Side-chain swaps in a minibinder against a peptidase M23 domain

The target is the peptidase M23 domain-containing protein of Tetzosporium hominis.

Target sequence: MVLPGPLRSAAIITLSKNNEPFEVRAAMSGTVTNIIEDEFIGDAVVLSHENGMETYYRSVTKIKVAIGDEVAQGDAMATSSTNHWNTTAGNHLLFEVKENGQYINPAKYIAF

Starting binder sequence: QTININVELIKKDPDLKVTGVTVEATREEVGGYYFYTFDYTFDLIDKDGNEETRTVKVSQLVPADDDDDDTLTFSDTIYL

All structures and binding effects described here are predictions drawn from computer-modelled interfaces, not measurements.

Swapping S to Y at binder position 59 yields a much looser predicted binder than the starting design, which is the initial baseline. S59 lies in the binder's fourth strand and forms a backbone hydrogen bond with target I35. Tyrosine could in principle keep that bond, but the variant cannot be placed reliably on the target, so its contacts offer no explanation.

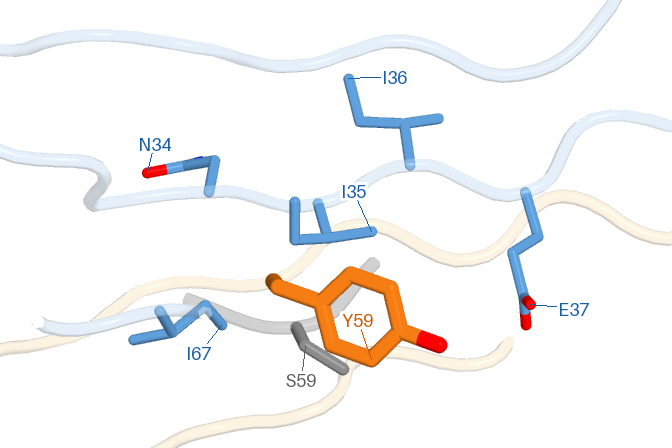
S to Y at position 59, overlaid on the earlier pose near target I35, E37 and I67, with the old side chain gray, the new one orange and target residues blue. Throughout, dashed lines are the polar contacts of just the one model drawn; the text goes by what most predictions agree on, which may be fewer bonds.

Combining S to Y at position 59, L to M at 61 and S to N at 75 is predicted to be highly unfavorable for binding. In the baseline, binder L61 pairs its backbone with target T33 and rests against T33 and I67, while S75, in the fifth strand, makes no consistent contact. No dependable binding mode emerges, and the swaps' effects cannot be separated.

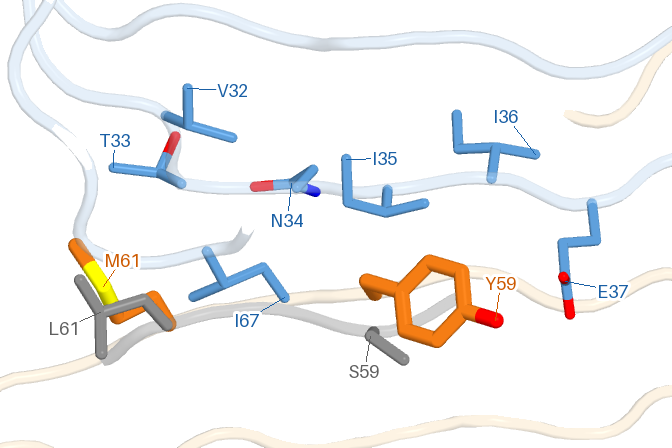
L to M at 61 and S to Y at 59, overlaid on the earlier pose beside target T33, I35 and I67.

V to Q at position 7 leaves the binder's modelled hold far looser. This first-strand valine has no lasting contact with the target, yet the variant's placement becomes uncertain. Valine favors strands, so the polar replacement may disturb the binder's own fold.

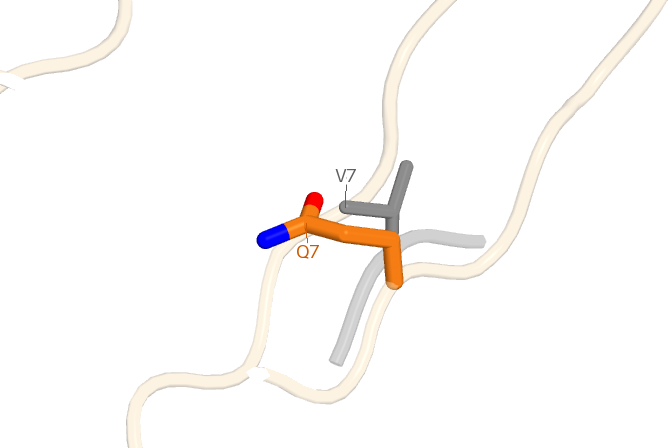
V to Q at position 7, overlaid on the earlier pose, with no target residue close enough to draw.

Introduced into a binder loop, K to I at position 12 gives a severely compromised predicted affinity. The lysine lies against target W85 and hydrogen-bonds to its backbone. Isoleucine still touches W85, but its side chain cannot donate a hydrogen bond. That loss may contribute, and a new contact between binder K57 and target E37 does not compensate.

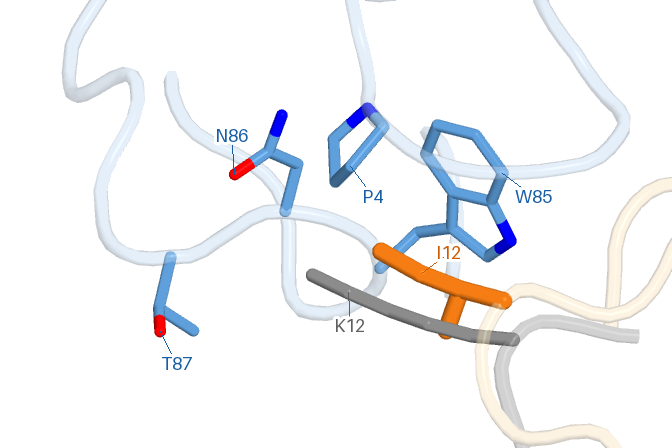
K to I at position 12, near target W85 and N86.

Following S to M at position 59, computed binding is sharply reduced. The model no longer settles on a position for the binder, leaving the backbone bond to target I35 unconfirmed. A flexible hydrophobic side chain here is evidently not enough to help this baseline.

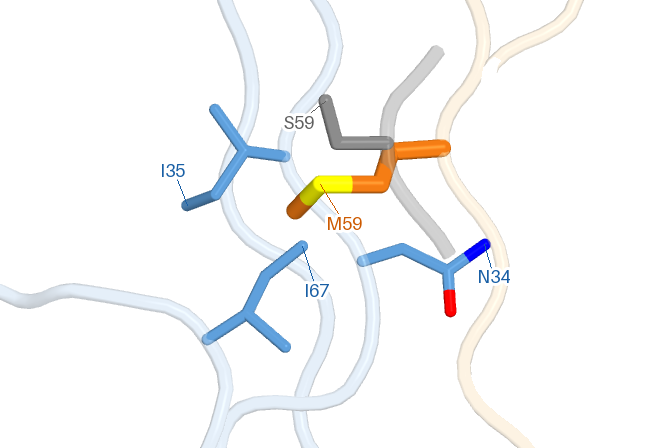
S to M at position 59, overlaid on the earlier pose near target N34, I35 and I67.

Relative to the baseline, a variant with F to L at position 35, K to V at 57 and V to S at 58 is predicted to bind far worse. Binder L35 retains the contact with target I67, and V57 the backbone bond with target E37. However, where binder V58 sat against target I36, serine only grazes N34, I35 and I36, and the binder shifts. Lost hydrophobic contact is a plausible cause, though no swap is tested alone.

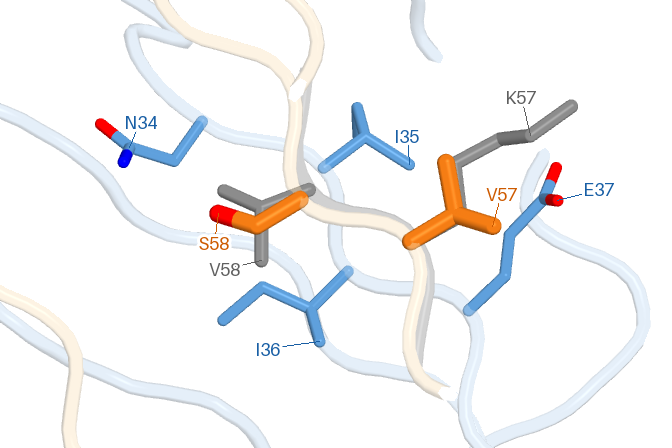
K to V at 57 and V to S at 58, beside target I35, I36 and E37.

S to V at position 59 yields a much looser binder in the model. Valine usually suits a strand, yet the complex, formerly including a backbone bond from this position to target I35, becomes too uncertain to interpret. All three single replacements of this serine have thus fared badly in the starting design.

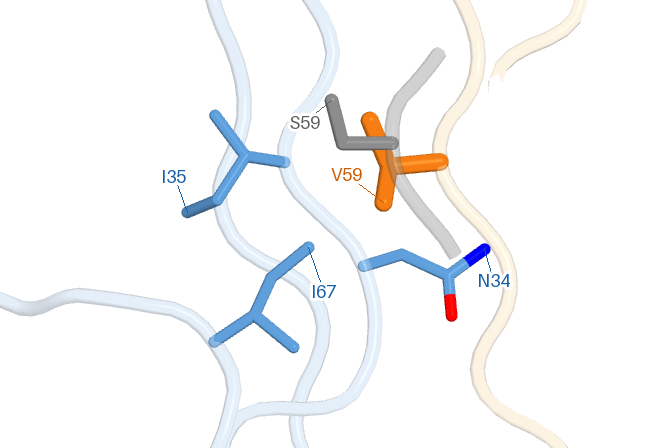
S to V at position 59, overlaid on the earlier pose near target N34, I35 and I67.

Together, Y to K at position 33, S to Y at 59 and L to M at 61 are predicted to be favorable for binding, and this variant becomes the baseline. Binder Y59 keeps the backbone bond to target I35 and adds side-chain contact with I35, E37 and I67. Binder M61 keeps the backbone bond to target T33, while its packing moves from T33 and I67 to I67 and G68. Both side chains plausibly help cover the hydrophobic surface around I67.

Binder position 33, in the third strand, has no persistent target contact with either residue. Yet the swaps at 59 and 61 fared badly when accompanied by N75 and the original Y33. Their value therefore appears to depend on context, whether through gaining K33, retaining S75 or both.

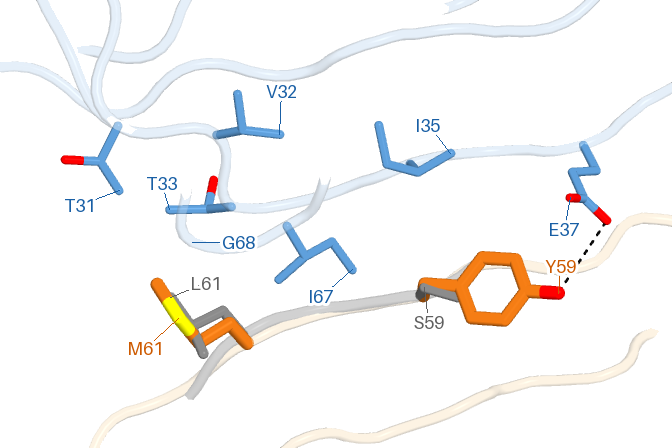
L to M at 61 and S to Y at 59, among target T33, I35, E37, I67 and G68.

Swapping R to Y at position 54, V to T at 58 and Y to F at 79 leaves the predicted hold much looser than the new baseline's. There, binder R54 lies against target F40 and binder V58 against target I36. Binder Y79, in the fifth strand, nestles among target I12, I41, R58 and W85 and hydrogen-bonds to target R8 and E96. Phenylalanine lacks the hydroxyl for such bonds, and threonine makes position 58 more polar. Either could matter, but the variant has no reliable placement to show which.

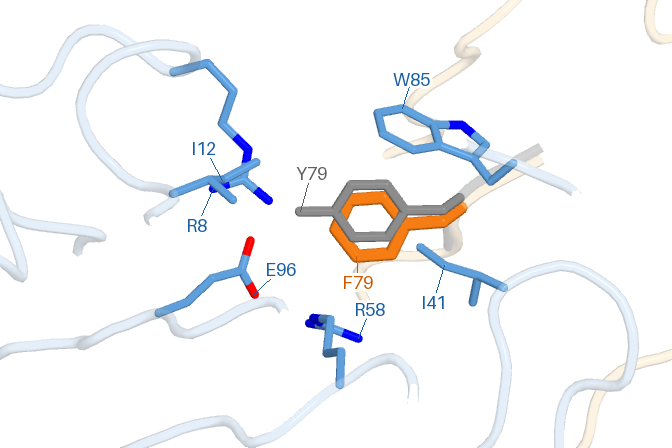
Y to F at position 79, overlaid on the earlier pose among target R8, I12, I41, R58, W85 and E96.

Introduced alone, S to N at position 75 gives a greatly compromised computed affinity. The serine only brushes target K98, yet with asparagine the binding mode is unresolved. So slight a contact hardly explains the loss; asparagine's poor fit to strand geometry might.

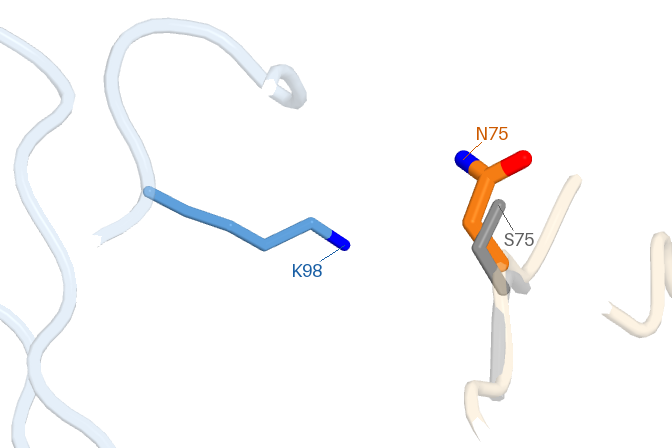
S to N at position 75, overlaid on the earlier pose near target K98.

Following V to Q at position 7, now in the current baseline, predicted binding is again steeply reduced. The valine still makes no regular target contact, and the variant again lacks a trustworthy placement. The repetition supports a structural role within the binder.

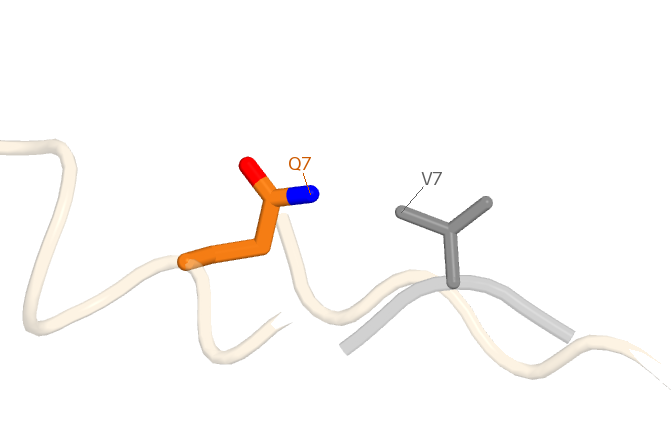
V to Q at position 7, overlaid on the earlier pose, with no target residue in drawing range.

Relative to the baseline, K to R at position 57 is expected to bind far worse. Binder K57 pairs through its backbone with target E37, and arginine preserves both the backbone donor and the positive charge. Even so, no clear arrangement of the complex emerges, and the contacts do not explain why.

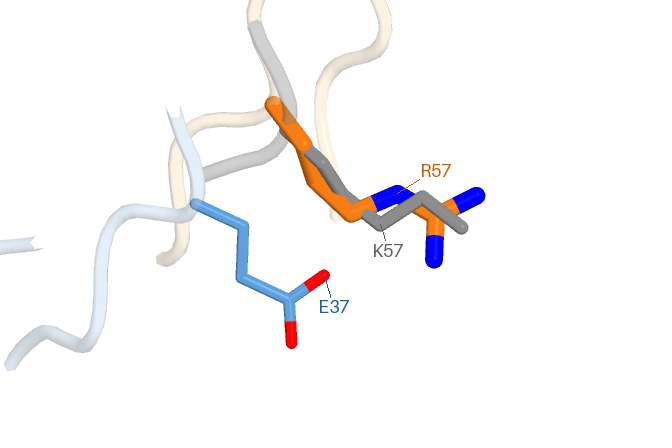
K to R at position 57, overlaid on the earlier pose beside target E37.

Applying E to D at position 8, K to P at 57 and T to N at 77 yields a far looser predicted binder, with no well-defined placement. In the baseline, binder E8 forms a salt bridge with target R8, and binder T77 touches and hydrogen-bonds to target Y103. Aspartate has a shorter reach, and asparagine changes the hydrogen-bonding geometry. Proline, lacking an amide hydrogen, is likely to disrupt strand pairing with target E37, though its share of the loss is unknown.

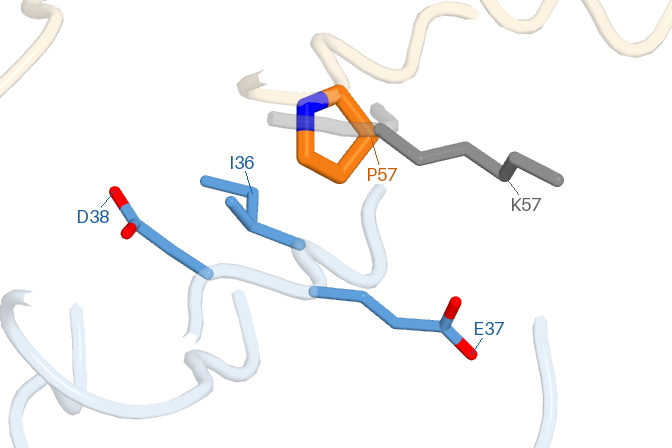
K to P at position 57, overlaid on the earlier pose beside target I36, E37 and D38.

A to V at position 25 is favorable for predicted binding and is carried into the baseline. Neither residue at this second-strand site makes sustained contact with the target, but binder Q60 gains a hydrogen bond to target N34. Valine's preference for strands may steady the binder's sheet and so help indirectly.

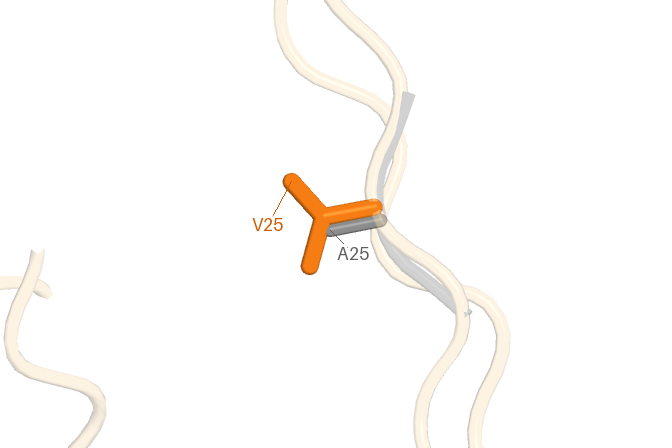
A to V at position 25, with no target residue near enough to show.

D to N at position 39 leaves the modelled hold about as it was, and the swap is not kept. Neither side chain at this third-strand position engages the target consistently, which may be why removing the charge matters little.

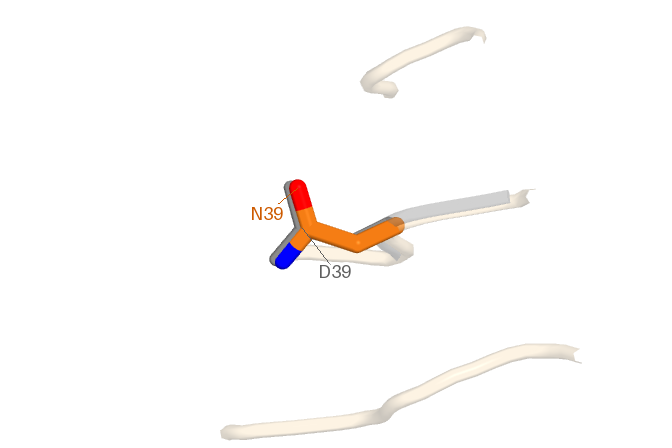
D to N at position 39, with no target residue close enough to draw.

Introduced into the baseline that now carries V25, S to N at position 75 gives a heavily compromised predicted affinity. The faint contact with target K98 disappears and the binder shifts. Binder Q60 loses its hydrogen bond to target N34, and binder T77 its packing against target Y103. A change in the fifth strand thus seems to unsettle other parts of the interface.

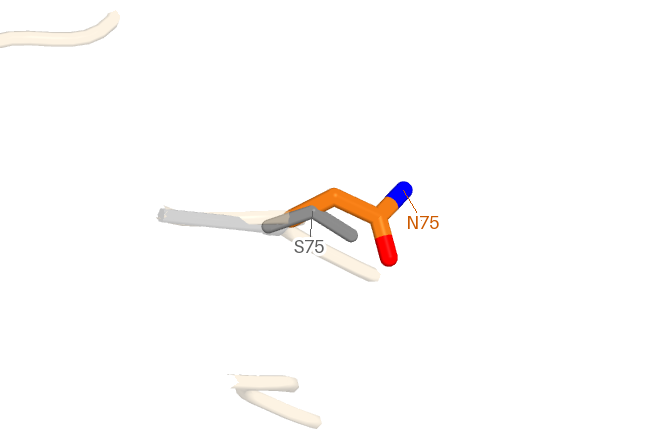
S to N at position 75, with the old binder overlaid on the new pose and no target residue in range.

Following V to Q at position 21, computed binding is enhanced, and the variant becomes the baseline. This second-strand position has no stable target contact before or after. Binder T77 even loses its packing against target Y103, although their hydrogen bond remains, so the contacts do not account for the gain.

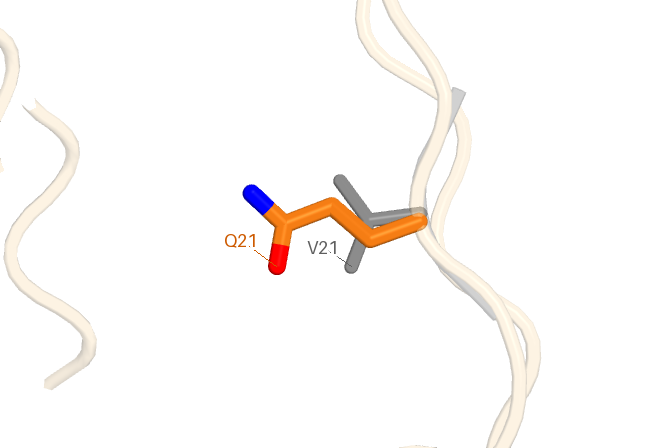
V to Q at position 21, with no target residue near enough to show.

This last variant is the best overall, carrying Q21, V25, K33, Y59 and M61. It is predicted to bind far better than the starting design, through a confidently modelled interface.

Final binder sequence: QTININVELIKKDPDLKVTGQTVEVTREEVGGKYFYTFDYTFDLIDKDGNEETRTVKVYQMVPADDDDDDTLTFSDTIYL

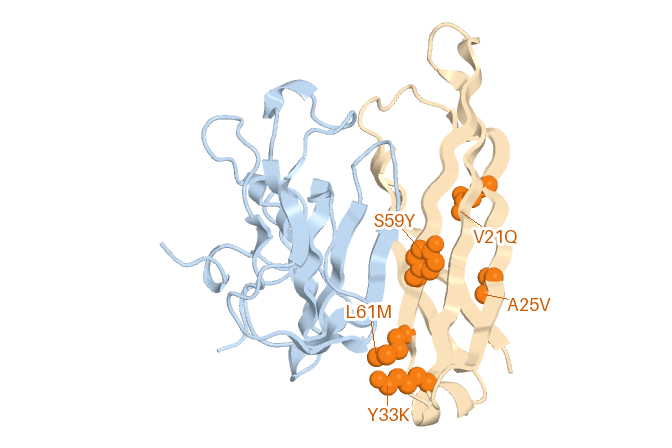
The final complex, with the target pale blue, the binder pale orange and the side chains that differ from the start as orange spheres.

For this target, the predictions favor a binder strand whose positions 57, 59 and 61 pair through the backbone with target E37, I35 and T33. The preferred side chains are lysine at 57, hydrophobic valine at 58 against target I36, and glutamine at 60 bonding to target N34. Tyrosine at 59 and methionine at 61 join binder F35 around target I67, though their benefit is seen only alongside binder K33 and S75. Further along, binder R54 and V56 meet target F40 and D38.

The favored design also sets binder Y79, an aromatic ring with a hydroxyl, among target I12, I41, R58 and W85, hydrogen-bonded to E96. Around it, binder T77 bonds to target Y103, binder E8 pairs with target R8, and binder K12 and the backbone of L80 engage target W85. Away from the interface, the predictions favor binder Q21 and V25. They disfavor glutamine at binder position 7, isoleucine at 12, arginine at 57, asparagine at 75 and lone replacements of the original S59. Proline at 57, small polar residues at 58 and phenylalanine at 79 are also suspect, although each is tested only alongside other swaps.